# Mutating a minibinder against a DUF488 protein

The surface this binder covers is a mostly helical patch on the DUF488 domain-containing protein from Selenomonas montiformis. Phenylalanines, alanines and a leucine make up its nonpolar middle, with lysines, glutamines and an aspartate around the rim. The 78-residue minibinder meets it with two helices and trails a glutamate-rich tail.

Target sequence: MQHIFLLSAYEITAAAFFQKLKQERTDLVLDIRLNNTSQLCGFTKEKDLSFFVSQLTGAAYIHDLDFAPTKQLLDGYIKEHLPWNEYATAYLKLLNQRHGERLWEERYKKYGSVCLLGTETKKRRSHNEVLLDVLQNGF

Starting binder: SEEEEREILRQVIQFLIFLIEFFALENGSGPGDFSPEQIEEIFRLVIKYYKNKKKQAEEEEEEEEEEEDEEEEEEEEQ

The predicted pose of the binder on its target:
Amino acid sequence: MQHIFLLSAYEITAAAFFQKLKQERTDLVLDIRLNNTSQLCGFTKEKDLSFFVSQLTGAAYIHDLDFAPTKQLLDGYIKEHLPWNEYATAYLKLLNQRHGERLWEERYKKYGSVCLLGTETKKRRSHNEVLLDVLQNGF
Amino acid sequence: SEEEEREILRQVIQFLIFLIEFFALENGSGPGDFSPEQIEEIFRLVIKYYKNKKKQAEEEEEEEEEEEDEEEEEEEEQ
């Protein structure tokens, strides 16, 4: 049985982020953000985050775009204010079109504890919540 | 370049501050209570991070025309 939990790249200090990874005994940080390379990402910029995860926690770090939203879908949610329920439904449809259940089984079931890294804020929910739900309750 | 080295130094300093905070949380104590072994580990990580940033800078020189950072700024709210 996998332990799967969520973290956000936003509204968290670096120290708290890595302390949470240690507390959860994390084996993999799976980054499913569409965009993670801007200097505005701070400590969660991909090259820095990969280094920090491996060195401070020993977990693997993988950025997997097959579990990220498309640019069009993300822009609809962020820029065009698509409601959460419509965004979540479309993201789930995208996961199924990409054969997300099979991809997960092939790539990630070997990890005992997995952090799904997304983009939740006080104002906005993130697609990692949708992925967690279907991994726990069935596609 | 000299500007590139200053940016790397700034990042390394911020990483040192983060490491101090991280190890303090792990111990449940402040930085004044760090053992010599913990201090050695902090400096080992800082040196390793510095080397990693130098390697990243070499790779970014090869990718200057991609304009990757400008695209990400519009999506930061995500």

All structures and binding effects here are predicted, and none is an experimental measurement. Each trial mutates the best design so far, called the template, and is ranked against it.

## Trial 1: N52F

N52F, in the binder's second helix, ranks better and becomes the template. Asn52 lies against target Phe51, and the new phenylalanine keeps that contact while also reaching target Lys47. A ring probably suits this aromatic neighbour and the lysine's hydrocarbon stem better than a small amide does. The gain comes despite binder Tyr49 losing its packing against target Asp48.

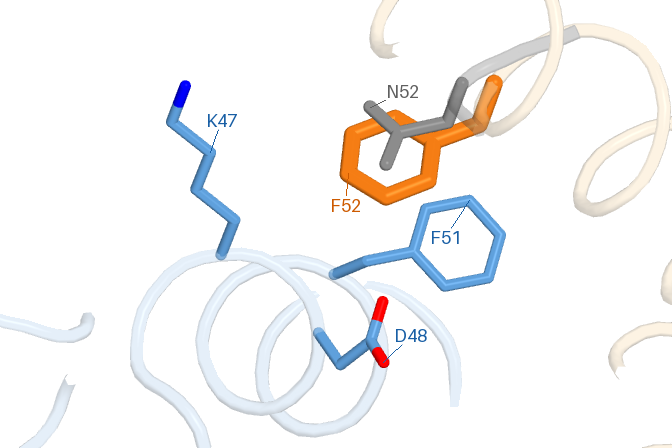
N52F beside target Lys47, Asp48 and Phe51, with the old side chain in gray, the new one in orange and target residues in blue. In every panel, a dashed line is a polar contact in that particular model; the text goes by what most predictions agree on, which may be fewer bonds.

## Trial 2: L25A

L25A ranks far worse and is dropped. In the first helix, Leu25 rests on target Ala15 and Gln19, whereas alanine only grazes Gln19. The binder shifts, and its Phe18 loses target Phe52. A methyl group seems too short to support this end of the interface.

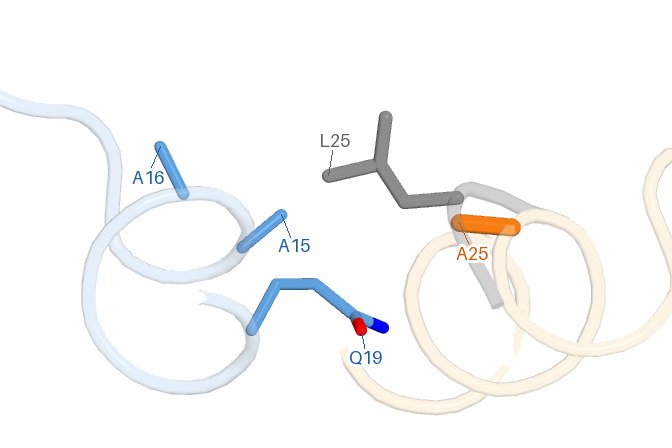
L25A with target Ala15, Ala16 and Gln19.

## Trial 3: K53H

With K53H, in the second helix, the design ranks far worse, so lysine stays. Its salt bridge to target Asp48 gives way to a hydrogen bond from histidine, and the binder moves. Histidine is shorter and mostly uncharged at neutral pH, which suggests that charge, reach or both matter here.

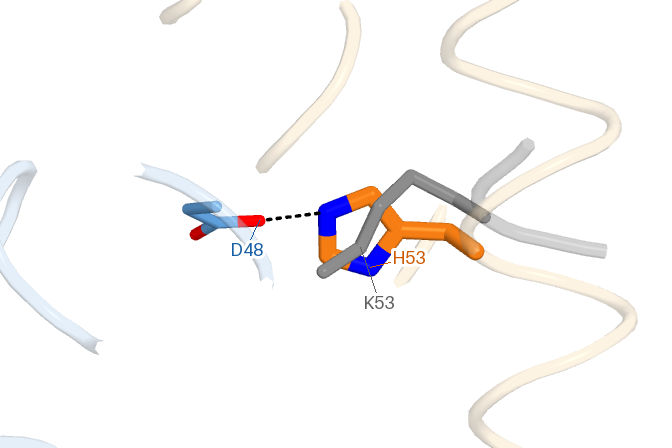
K53H with target Asp48.

## Trial 4: E74A

The tail mutation E74A ranks about the same and is not kept. Glu74 only brushes target Tyr10, and alanine finds no consistent partner. The pose changes, but there is little contact to lose.

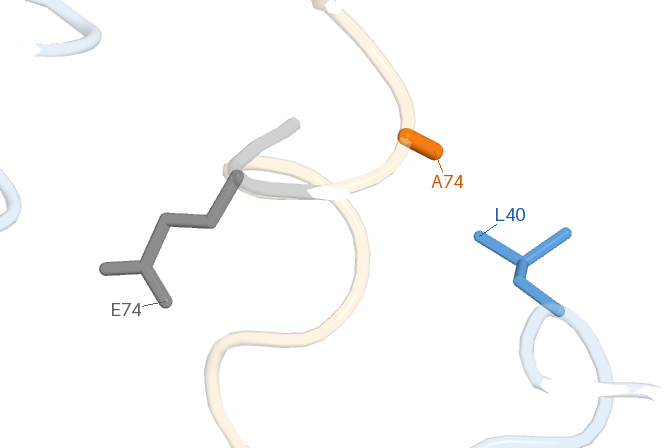
E74A near target Leu40, with the old binder overlaid on the new pose.

## Trial 5: L25Q

L25Q ranks far worse, leaving the template unchanged. Glutamine makes only glancing contact with target Ala15 and Gln19, where leucine sits firmly, and binder Phe18 again loses target Phe52. Since both a small residue and a longer polar one fall short, the position appears to need nonpolar bulk.

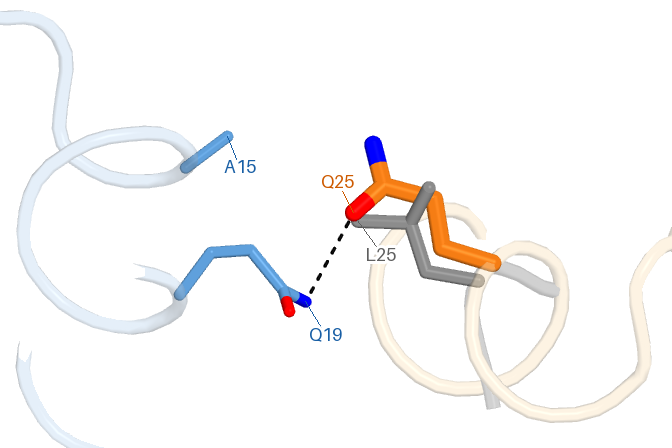
L25Q with target Ala15 and Gln19, the old binder overlaid on the new pose.

## Trial 6: E26F

E26F, in the first helix, ranks worse and is set aside. The ring lies against target Lys22 but cannot replace the glutamate's salt bridge to it. As the binder shifts, its Phe18 leaves target Phe52, and its Phe22 loses both packing and a backbone hydrogen bond with target Gln19. A new contact between binder Glu74 and target Leu40 evidently does not compensate.

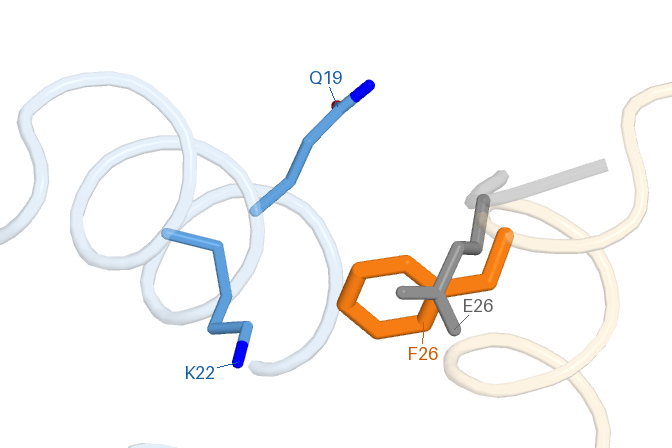
E26F with target Gln19 and Lys22.

## Trial 7: F22V

The design carrying F22V ranks far worse and is discarded. Binder Phe22, in the first helix, nestles among target Phe18, Gln19, Lys22 and Leu56, with a backbone hydrogen bond to Gln19. Valine holds none of these reliably, the pose moves, and binder Phe18 loses target Ala15. The smaller side chain probably cannot span the site.

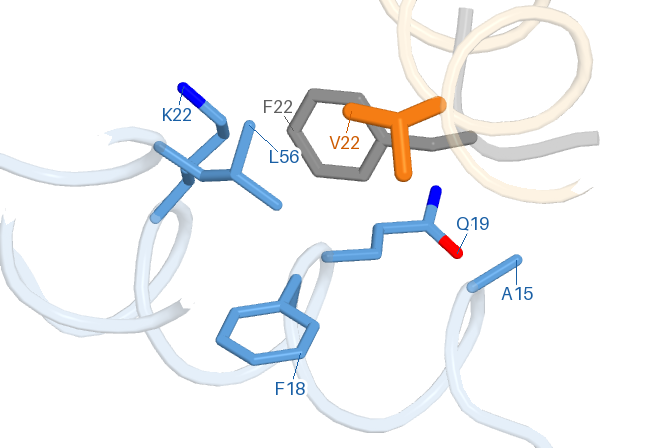
F22V with target Ala15, Phe18, Gln19, Lys22 and Leu56.

## Trial 8: Q78Y

Q78Y makes no real difference to the ranking and is not adopted. The binder's terminal glutamine just skims target Arg124. Tyrosine makes no lasting contact in the shifted pose, so its ring seems to add nothing.

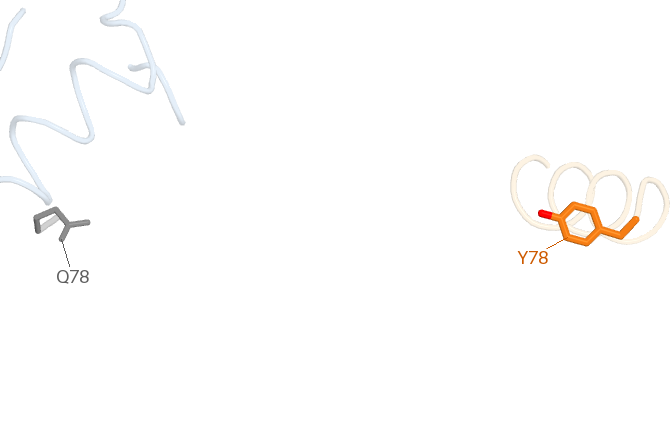
Q78Y, with the old binder overlaid on the new pose and no target residue close enough to draw.

## Trial 9: E67D

E67D ranks level with the template, which stands. Glu67, in the tail, lightly touches target Thr37 and Ser38. Aspartate keeps the charge and loses those faint contacts as the binder repositions, apparently at no cost.

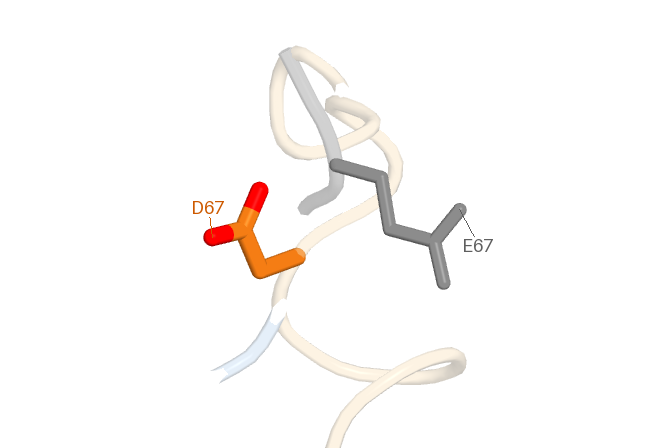
E67D, with the old binder overlaid on the new pose and no target residue within drawing range.

## Trial 10: F15Q

F15Q ranks better and joins N52F in the template. In the first helix, Phe15 contacts target Phe51 and Phe52, while glutamine keeps only Phe52. The binder resettles, bringing its Leu19 onto target Leu56 and its Tyr49 back onto target Asp48. The slimmer, more flexible side chain may let these neighbours seat better, outweighing the lost aromatic contact.

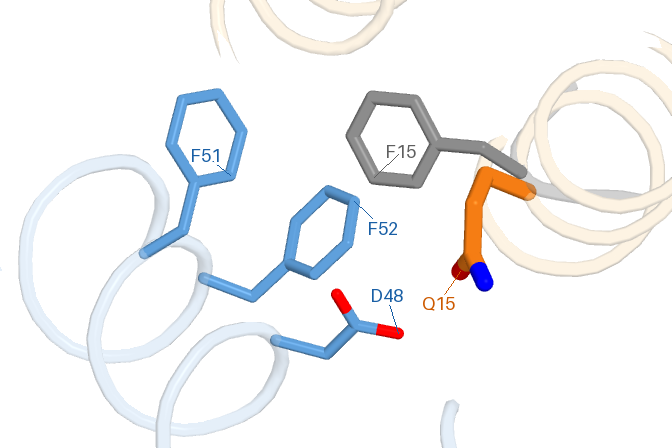
F15Q with target Asp48, Phe51 and Phe52.

## Trial 11: F22I

F22I ranks far worse, and phenylalanine is retained. In this template, binder Phe22 touches target Ala15, Phe18, Gln19, Lys22 and Leu56. With isoleucine, the complex cannot be placed with confidence, so its contacts are unknown. Taken with valine, this suggests that a branched aliphatic side chain is a poor substitute for the broad ring.

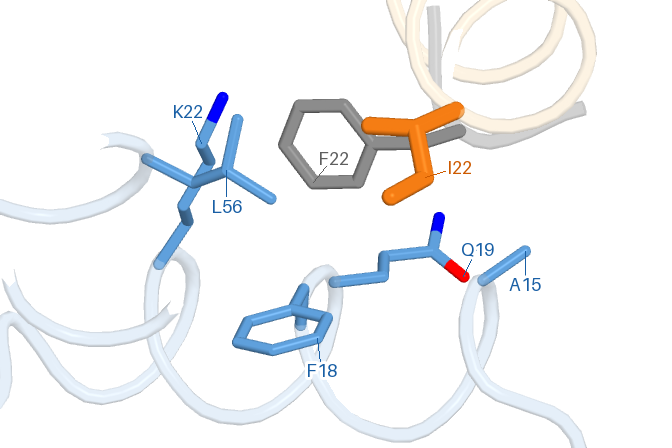
F22I with target Ala15, Phe18, Gln19, Lys22 and Leu56.

## Trial 12: E74Q

The ranking hardly moves with E74Q, and the mutation is not kept. Binder Glu74 now lies against target Leu40, while glutamine merely brushes target Tyr10. Neither the charge nor the leucine contact looks important.

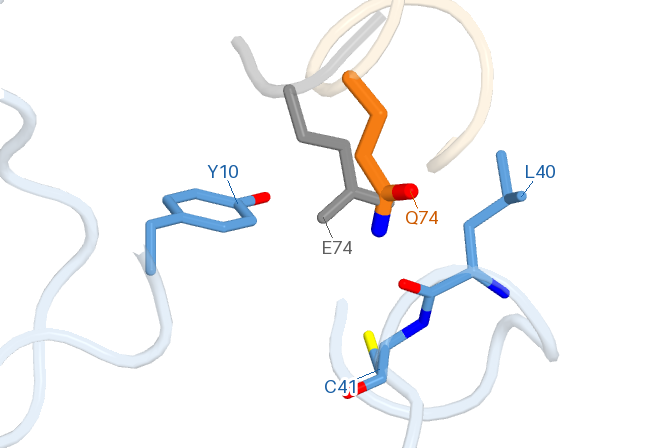
E74Q with target Tyr10, Leu40 and Cys41.

## Trial 13: L45F

L45F, in the second helix, ranks worse and is dropped. Leucine contacts target Gln55, and phenylalanine extends this to target Phe51, Phe52 and Leu56. The binder shifts, however: its Phe23 gains target Leu56, but its Phe18 loses target Ala15, and its Phe22 loses the packing and backbone hydrogen bond with target Gln19. The larger ring seems to win its contacts by displacing the first helix.

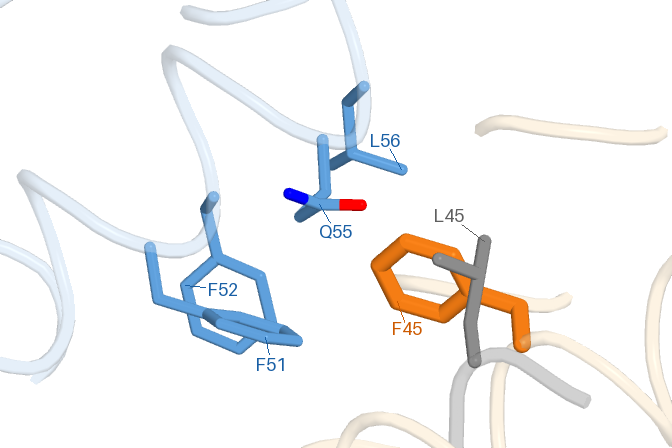
L45F with target Phe51, Phe52, Gln55 and Leu56.

## Trial 14: F18M

F18M, in the first helix, ranks better and is carried forward. Methionine touches the same target residues as the phenylalanine it replaces: Ala14, Ala15, Phe18, Phe52 and Leu56. The contacts therefore do not explain the gain, though a flexible nonpolar chain may fit this patch more comfortably than a rigid ring.

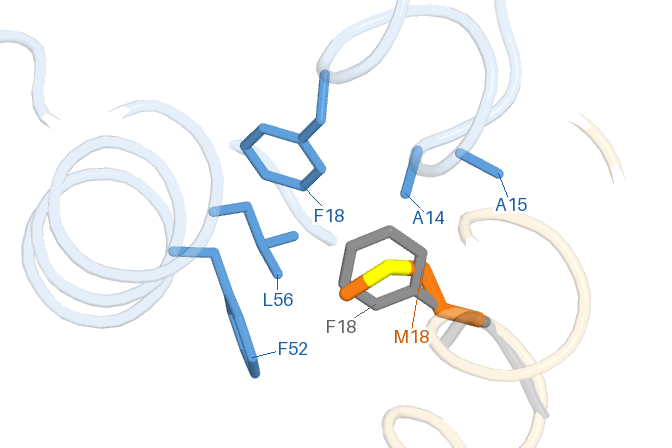
F18M with target Ala14, Ala15, Phe18, Phe52 and Leu56.

## Trial 15: Q56E

Q56E ranks about the same, so glutamine stays in this second-helix position. Both residues lie against target Lys47, but glutamate also brings a negative charge close to target Asp48. Any attraction to the lysine may be offset by that repulsion.

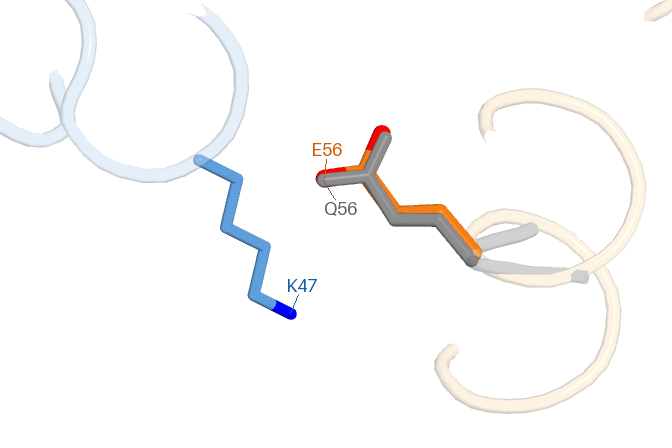
Q56E with target Lys47.

## Trial 16: Y49F

With Y49F, in the second helix, the design ranks worse and is not adopted. Phenylalanine preserves the tyrosine's packing against target Asp48, Phe51 and Phe52, but the hydrogen bond to Asp48 disappears and the pose shifts. Only the hydroxyl differs, so that bond probably helps position the binder.

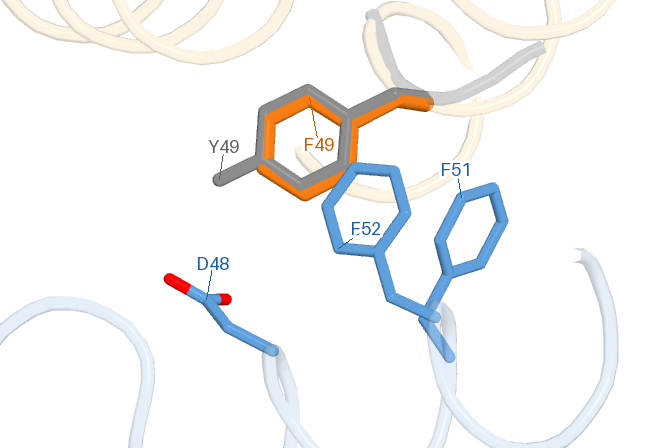
Y49F with target Asp48, Phe51 and Phe52.

## Trial 17: E74A

On the present template, E74A again ranks about the same and is left out. Alanine touches target Leu40 just as glutamate does, further suggesting that this tail position has no need of a carboxylate.

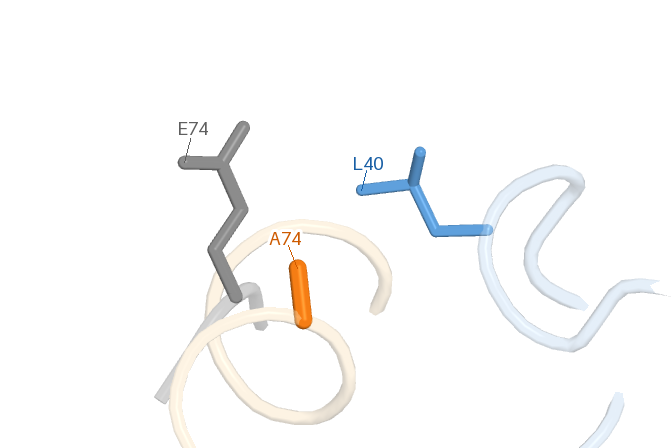
E74A near target Leu40, with the old binder overlaid on the new pose.

## Trial 18: E40A

E40A leaves the ranking essentially unchanged, and the template is kept. The pose moves, but neither glutamate nor alanine at this second-helix position consistently reaches the target.

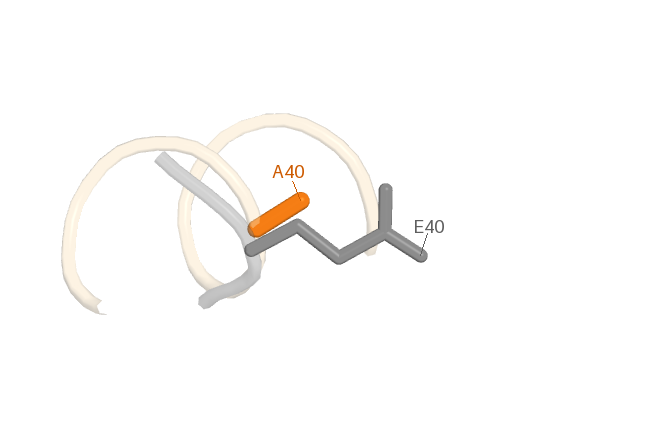
E40A, with no target residue close enough to draw.

## Trial 19: E77L

E77L ranks on a par with the template and is not carried forward. Neither residue holds a contact from this spot in the tail, although the pose shifts. The added nonpolar surface appears to find no partner.

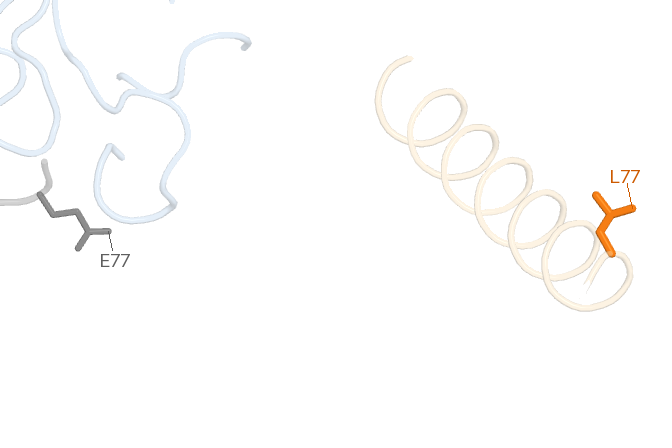
E77L, with the old binder overlaid on the new pose and no target residue near enough to show.

## The final design

The best design overall is F15Q/F18M/N52F. It ranks far better than the start, and its interface is predicted with confidence.

Final binder: SEEEEREILRQVIQQLIMLIEFFALENGSGPGDFSPEQIEEIFRLVIKYYKFKKKQAEEEEEEEEEEEDEEEEEEEEQ

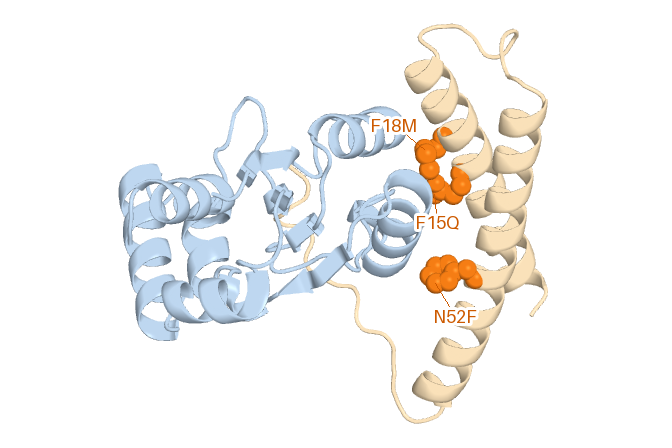
The final complex, with the target in pale blue, the binder in pale orange and the side chains that differ from the start as orange spheres.

## What this target wants from a binder

On the binder's first helix, the predictions favor a large aromatic at position 22, among target Phe18, Gln19, Lys22 and Leu56, and a bulky nonpolar residue such as leucine at 25, over target Ala15 and Gln19. They prefer flexible side chains to phenylalanine near target Phe52: methionine at binder position 18 and glutamine at 15. Binder Glu26 supplies the negative charge that pairs with target Lys22.

On the second helix, they favor phenylalanine at position 52 against target Lys47 and Phe51, with Tyr49 and Lys53 offering a hydrogen bond and a salt bridge to target Asp48. Leucine suits binder position 45, beside target Gln55. Binder Leu19 and Lys48 also contact the target, but their preferences are untested.

The predictions argue against shrinking binder residues 22 or 25, making 25 polar, giving up either salt bridge or the tyrosine hydroxyl, and crowding position 45 with a ring. The mutations tried at binder positions 40 and 56 and in the tail change little. Predicted binding appears to depend more on how well the two helices seat together than on how many neighbours any one side chain touches.